Q: What surface of the target does the binder cover, and what are the sequences?

A: The target is a tail protein from metagenomic data, possibly just one domain of it. The binder, a helical miniprotein of 83 residues, covers a helical patch rich in aromatic side chains and the loops beside it. All structures and binding effects here are computed, not measured.

Q: The target reads: MSYNVYMHADGSDEALPVDLFEDGGTYQIGGTDKAEFNITYNYGWFFYRFLDKDDGIRWLYRKTGAETVERLNQAVSELGINRYRDYWAPTPGNAGAALSRLLMWARQYPDGIFYGD

The starting binder reads: SNLSPEEKQEKVEEFKEMMLEMMYYAAREKAELEQMGDEEQLEEAEEIYDEMFSDEIEEFMEEVFKDFPEEYEELKEEMKEMQ

Predicted structure:
Amino acid sequence: MSYNVYMHADGSDEALPVDLFEDGGTYQIGGTDKAEFNITYNYGWFFYRFLDKDDGIRWLYRKTGAETVERLNQAVSELGINRYRDYWAPTPGNAGAALSRLLMWARQYPDGIFYGD
Amino acid sequence: SNLSPEEKQEKVEEFKEMMLEMMYYAAREKAELEQMGDEEQLEEAEEIYDEMFSDEIEEFMEEVFKDFPEEYEELKEEMKEMQ
């Protein structure tokens, strides 16, 4: 099970362009240059703990990048971005690295809107 | 925002699955590191597992499962079987 998080311009049904990246599961064939990110449920506790106690990572949904930047930055600062050797390991640094990618999108597109399923 | 009864049930199922996946992964990694004899990495993995059983996450689980006591007991039994 995993979170699928993406960012669109207001009124658009397409994910915004971003720098190519190869993190996560479903985007592994050559990576992706769209703001679409698959994140393991293994990190979920850290999202509830450091992003939002009620919604976890789903707190981002239907918010603009600008509305999320401060809280994303605080969560990344608490967790760090020091990745563990295994992507699937539920470590603070793995969760923080995932949130730091979303933070980059929020900064790049302050008017972009987060969505997820 | 406040959750509907259906949304509460979905959150409980999500959190149960999340906890079981974390426990399964942790147990598997410990077994592999023990077999390889990598004591430094095993110690690091054990610190991660101790974090998972802190008072903080237990209090959070109690709140999430407050209205679902049978599911909570079921989860706790399944987590014990993985240890």

Each step mutates the parent, the best design so far. Is the variant with tyrosine in place of Glu17 a weaker or stronger partner?

A: Apparently neither, by prediction. Glu17, in the binder's first helix, rests against the target's Met1. Tyrosine keeps that contact, hydrogen bonds to the Met1 backbone and reaches the target's Tyr41, but these additions bring no clear benefit. Glutamate stays.

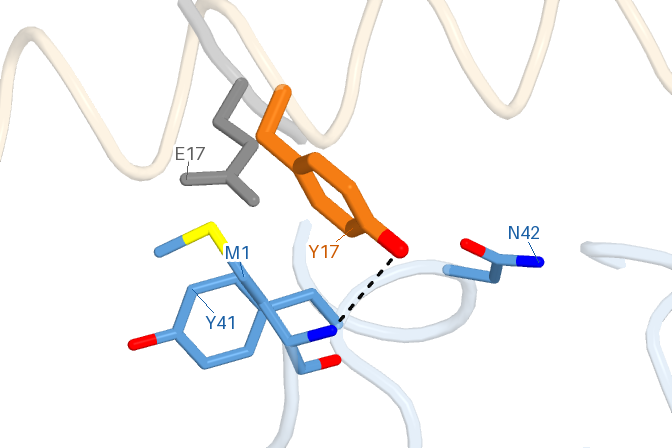
Tyrosine in place of Glu17 near the target's Met1, Tyr41 and Asn42, with the old side chain gray, the new one orange and target residues blue. Throughout, dashed lines are the polar contacts of just the one model drawn; some don't hold up in repeat predictions, and the text doesn't count them.

Q: If you tried alanine in place of Lys80, what would you anticipate for binding?

A: Essentially no predicted change. This position is in the fourth helix, where neither residue makes lasting contact with the target. The mutation is not kept.

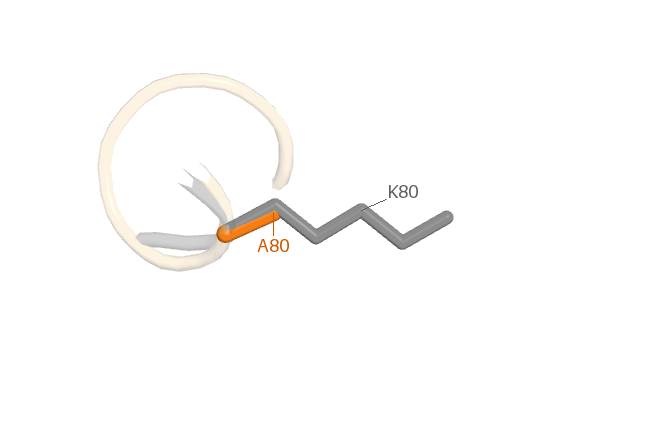
Alanine in place of Lys80, with no target residue near enough to draw.

Q: How does methionine in place of Glu56 change binding?

A: It is predicted to erode it. Glu56, in the third helix, lies against the target's Trp45 and Arg49 and forms a salt bridge with the arginine. Uncharged methionine retains only Trp45, so losing the Arg49 pairing is the likely cost. The parent stands.

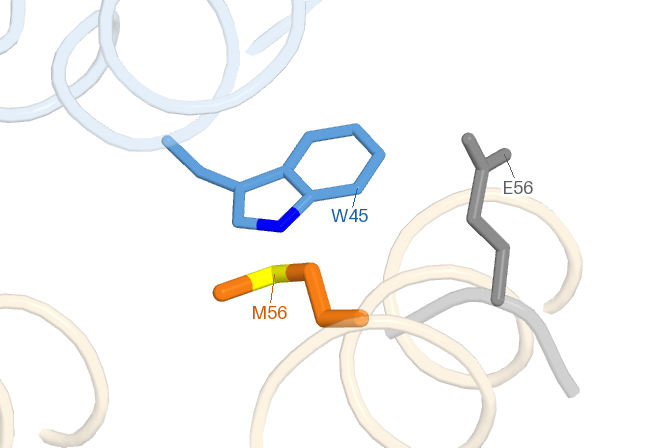
Methionine in place of Glu56 beside the target's Trp45, with the old binder laid onto the new pose.

Q: Would isoleucine in place of Glu21 hurt the binder's grip?

A: Yes, it is expected to weaken binding. Glu21, in the first helix, only grazes the target's Met1, Tyr41 and Asn42, while isoleucine settles against Asn42. The contacts do not explain the decline, though a branched, nonpolar group may suit this partly polar spot poorly. Glutamate remains.

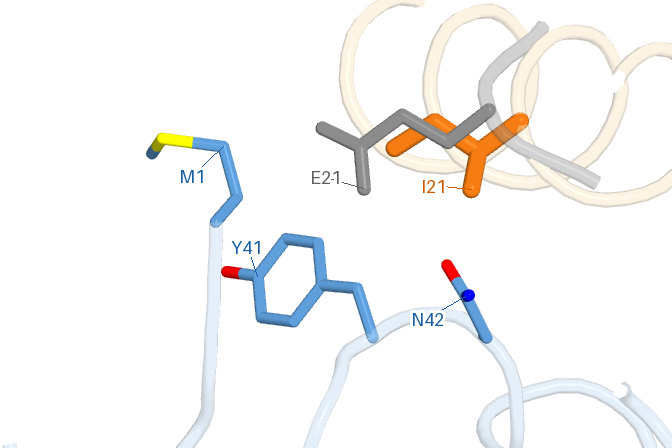
Isoleucine in place of Glu21, with the target's Met1, Tyr41 and Asn42.

Q: Does alanine in place of Glu17 make a weaker or stronger partner?

A: Neither, the model suggests. The contact shifts from the target's Met1 to its Tyr41. Elsewhere, the binder's Lys11 leans on the target's Asp54 and Glu21 hydrogen bonds to the Met1 backbone, while the binder's Met22 leaves the target's Pro90. These changes may offset one another, and the parent is unchanged.

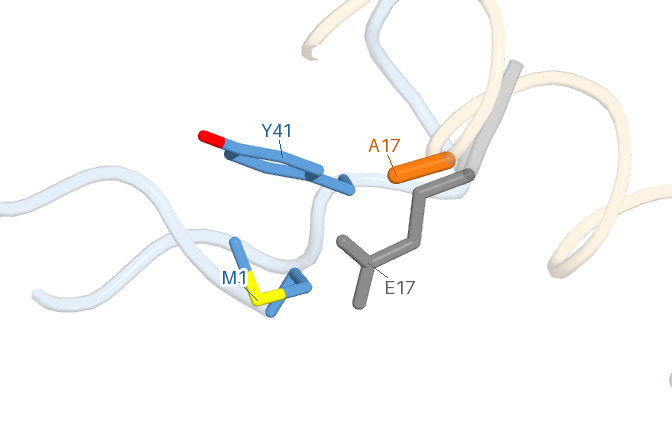
Alanine in place of Glu17, with the target's Met1 and Tyr41.

Q: What would you anticipate from leucine in place of Ile48?

A: Much the same predicted binding. Ile48, in the second helix, sits against a target loop at Tyr84, Pro90 and Thr91. Leucine gives up Tyr84 but holds the others, which seems to be enough. Isoleucine is retained.

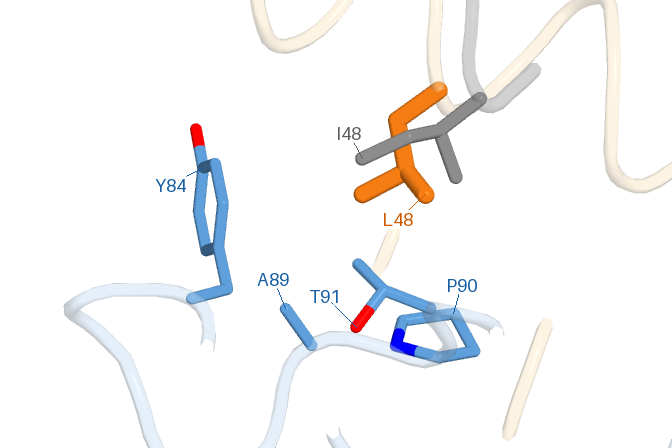
Leucine in place of Ile48, with the target's Tyr84, Ala89, Pro90 and Thr91.

Q: What does methionine in place of Ala45 do?

A: It leaves predicted binding as is. Both residues only brush the target's Tyr84 from the second helix, so the extra length finds little use. The binder's Lys11, Glu21 and Glu44 gain contacts with the target's Asp54, Met1 and Tyr84 respectively, to no evident advantage. Alanine stays.

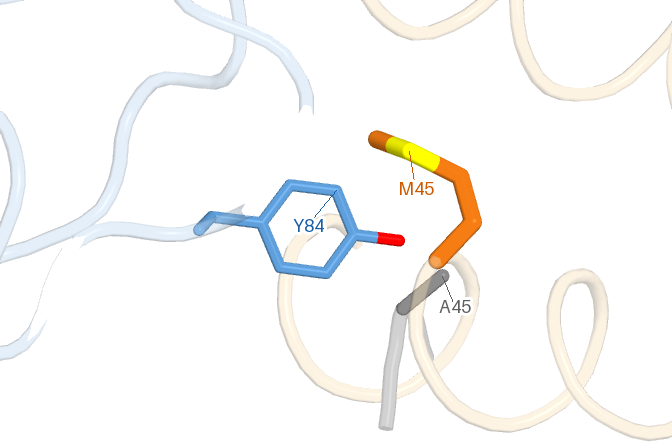
Methionine in place of Ala45 near the target's Tyr84.

Q: Would histidine in place of Lys11 hurt the grip?

A: No, it is predicted to improve it. Lys11, in the first helix, hydrogen bonds to the backbone of the target's Asp54, whereas histidine has no persistent contact in this model. The binder's Glu21 gains a hydrogen bond to the target's Met1 backbone, and its Gln41 loses one to the target's Arg85. That Glu21 bond also appears in variants that do no better, so the contacts leave the gain unexplained. The His11 design becomes the parent.

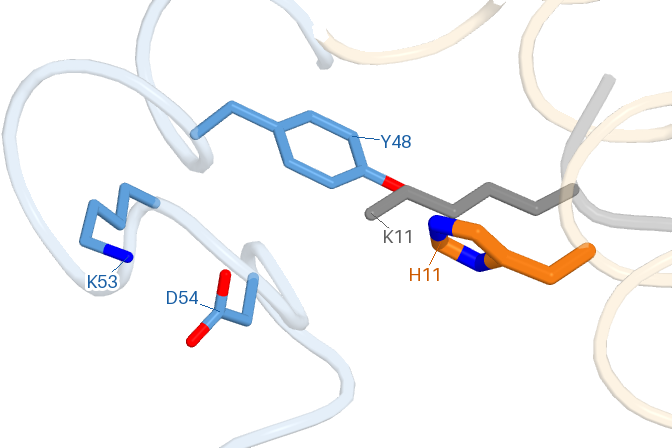
Histidine in place of Lys11, with the target's Tyr48, Lys53 and Asp54.

Q: Is the binder weaker or stronger with aspartate in place of Glu10?

A: Neither, as modelled. The mutation shortens a first-helix side chain while preserving its charge, and neither version engages the target steadily. It is not carried forward.

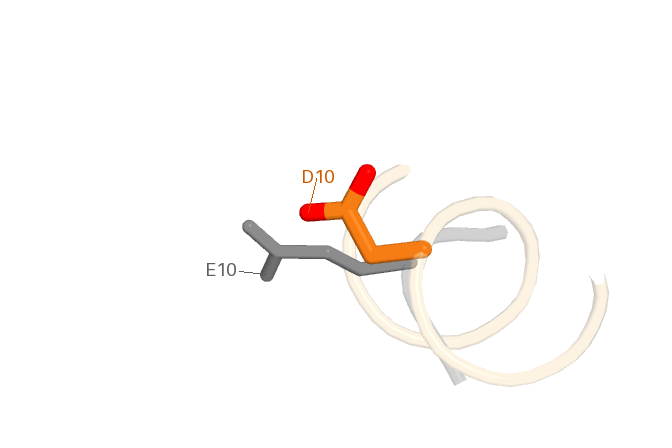
Aspartate in place of Glu10, with no target residue close enough to show.

Q: If you tried valine in place of Phe15, what would you expect?

A: A large predicted improvement. Both residues meet the target's Tyr48 from the first helix. With valine, the binder's Glu14 and Glu17 gain contact with the target's Tyr41 and its Glu29 forms a salt bridge with the target's Arg85, though the binder's Met52 slips off Pro90. Perhaps the smaller nonpolar side chain lets the whole helix seat better. Val15 joins His11 in the new parent.

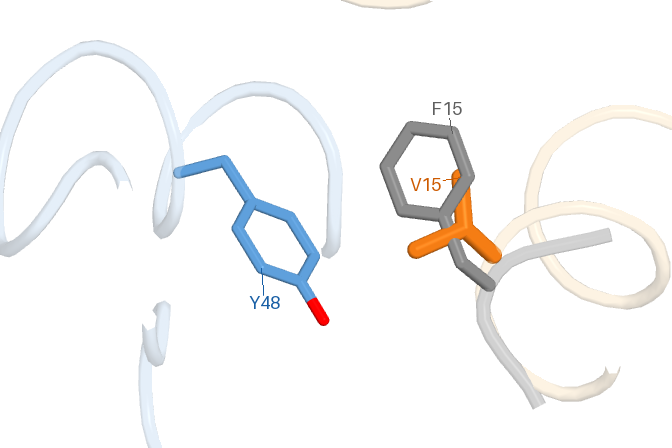
Valine in place of Phe15 beside the target's Tyr48.

Q: How does glycine in place of Gln41 alter binding?

A: It erodes it, according to the prediction. The binder's Gln41, in the second helix, lies against the target's Arg85, which glycine hardly reaches. Glycine also tends to destabilize helices, and either effect could be responsible. Added contact between the binder's Glu56 and the target's Arg49 does not make up for it, so glutamine stays.

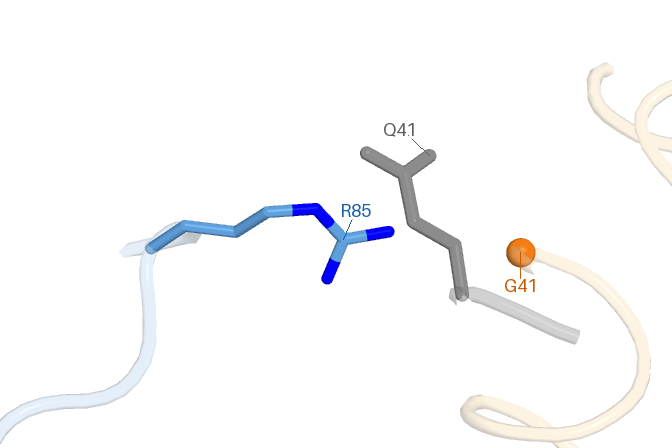
Glycine in place of Gln41 near the target's Arg85.

Q: Would alanine in place of Glu17 hurt the grip of the current parent?

A: No, predicted binding holds steady. Glutamate now touches the target's Met1 and Tyr41, and alanine touches both too, suggesting that the acidic tip contributes little. The parent is unchanged.

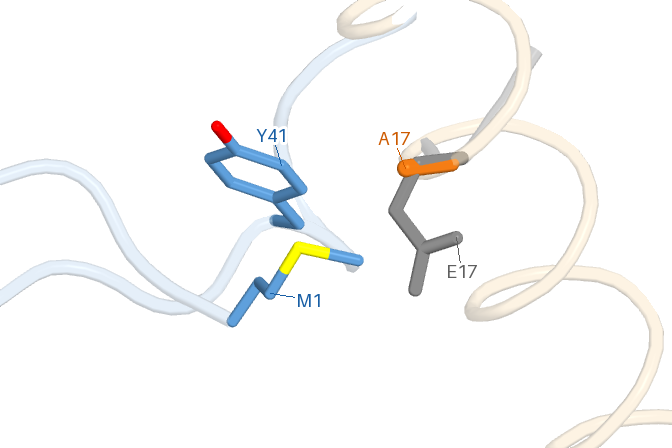
Alanine in place of Glu17 in the current parent, with the target's Met1 and Tyr41.

Q: Does leucine in place of Phe60 give a weaker or stronger partner?

A: Far weaker, the prediction indicates. Phe60, in the third helix, nestles against the target's Trp45 and Tyr48. With leucine, the binder cannot be placed reliably, so its new contacts are unknown. A broad aromatic ring plausibly covers those two rings in a way leucine cannot. Phenylalanine stays.

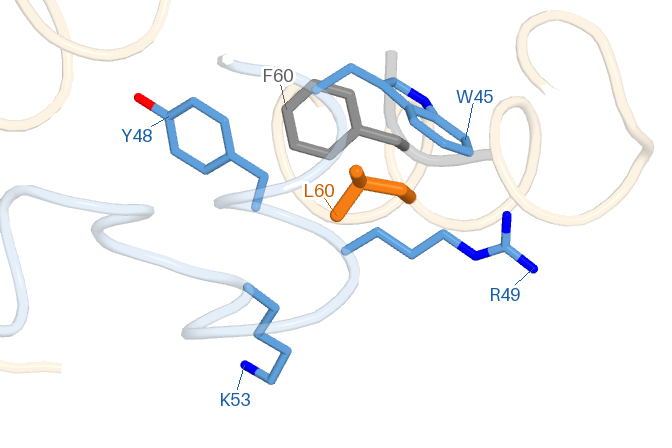
Leucine in place of Phe60, with the target's Trp45, Tyr48, Arg49 and Lys53.

Q: What would you anticipate with asparagine in place of Ser1?

A: Essentially no change in computed binding. Ser1, at the binder's loop-like tip, skims the target's Asp54 and Asp55, and asparagine skims only Asp55. The binder's Glu17 also parts from the target's Tyr41 without apparent cost. Serine remains.

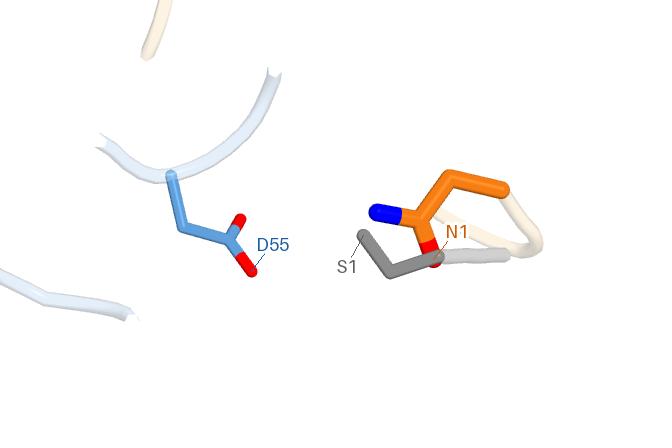
Asparagine in place of Ser1 near the target's Asp55.

Q: Briefly, how does leucine in place of Glu56 change binding?

A: It is predicted to erode it severely. Leucine touches the target's Trp45 and Arg49 but cannot form glutamate's salt bridge. At the target's Pro90, the binder's Tyr49 and Met52 move in while its Ile48 loses contact. Since methionine also does worse here, the negative charge probably matters more than nonpolar contact. Glu56 is retained.

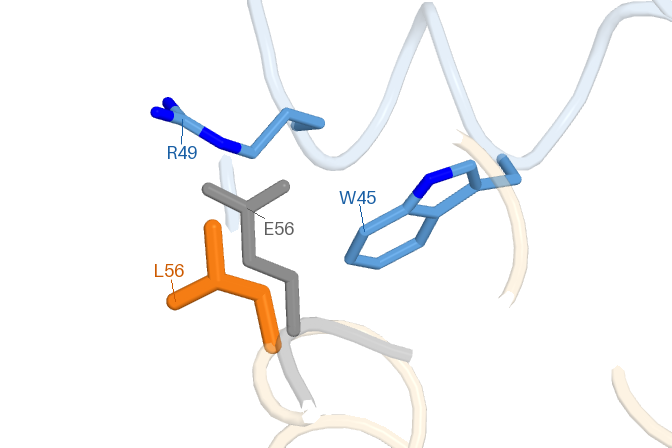
Leucine in place of Glu56, with the target's Trp45 and Arg49.

Q: Would serine in place of Glu17 hurt the grip?

A: No, binding is expected to hold. Serine keeps the target's Tyr41 and lets go of Met1. With tyrosine and alanine also tolerated, this position seems indifferent to size and charge. The parent stands.

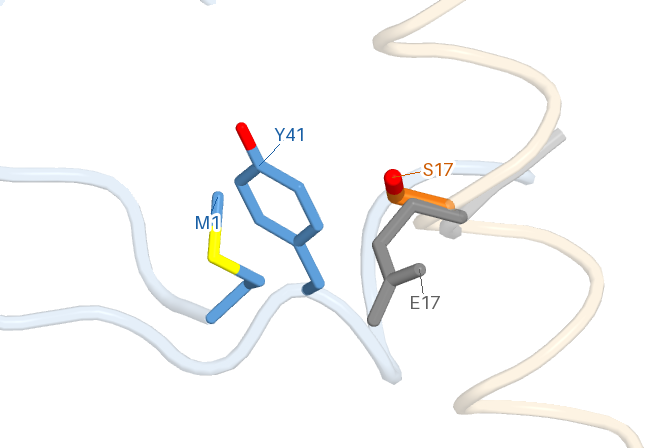
Serine in place of Glu17, with the target's Met1 and Tyr41.

Q: Is the variant with methionine in place of Ile48 weaker or stronger?

A: Apparently neither, in the model. Methionine keeps the target's Tyr84 and Pro90 and trades Thr91 for Ala89, while the binder's Glu17 loses the target's Tyr41. As with leucine, a nonpolar side chain of similar size seems sufficient for this loop. Isoleucine stays.

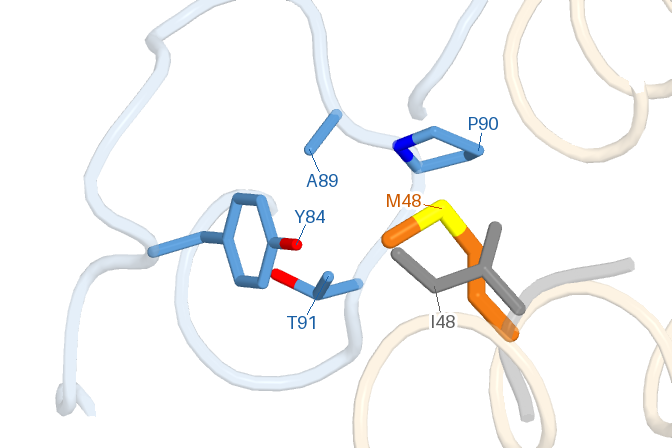
Methionine in place of Ile48, with the target's Tyr84, Ala89, Pro90 and Thr91.

Q: If you tried arginine in place of Glu14, what would you expect?

A: Essentially no predicted change. Glu14, in the first helix, touches the target's Tyr41 and forms a salt bridge with its Arg58. Arginine loses both interactions and lies against Arg58 despite their like charges, and the binder's Met22 leaves the target's Pro90. The contacts do not explain this tolerance, but that bridge appears dispensable. The mutation is not kept.

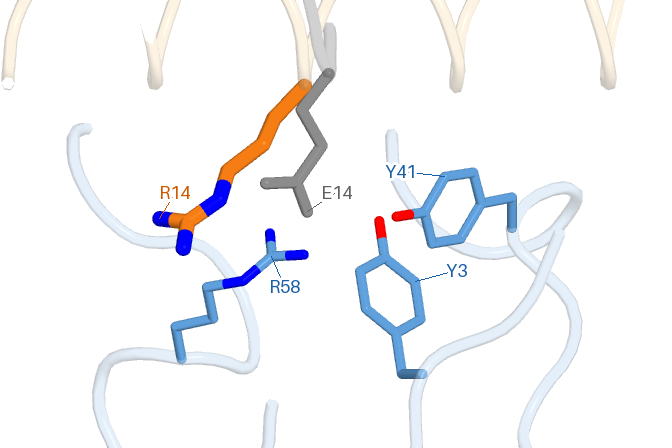
Arginine in place of Glu14, with the target's Tyr3, Tyr41 and Arg58.

Q: Which design is best overall?

A: The one with histidine in place of Lys11 and valine in place of Phe15. It is predicted to bind far better than the start, with a confidently modelled interface in which both new residues touch the target's Tyr48.

Its sequence is: SNLSPEEKQEHVEEVKEMMLEMMYYAAREKAELEQMGDEEQLEEAEEIYDEMFSDEIEEFMEEVFKDFPEEYEELKEEMKEMQ

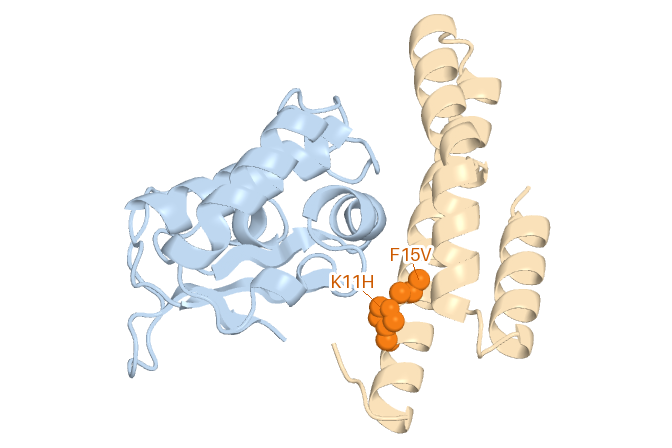
The final complex, with the target pale blue, the binder pale orange and the side chains that differ from the start as orange spheres.

Q: What does this target want from a binder?

A: The predictions favor nonpolar cover for the target's Trp45 and Tyr48, with an aromatic ring at binder position 60 and compact valine at 15. They also favor histidine over lysine at 11, glutamate at 56 facing the target's Arg49, and glutamine at 41 against its Arg85. Binder position 48 accepts isoleucine, leucine or methionine against the Pro90 loop.

The binder's Met18, Met22 and Ile57 also cover the aromatic patch, Tyr25 lies along the loop, and Glu29 and Glu44 pair with the target's Arg85, though none of these is tested by mutation. Binder positions 1, 10, 14, 17, 45 and 80 tolerate the changes tried. The predictions argue most strongly against leucine at 56 or 60, and also against methionine at 56, isoleucine at 21 and glycine at 41.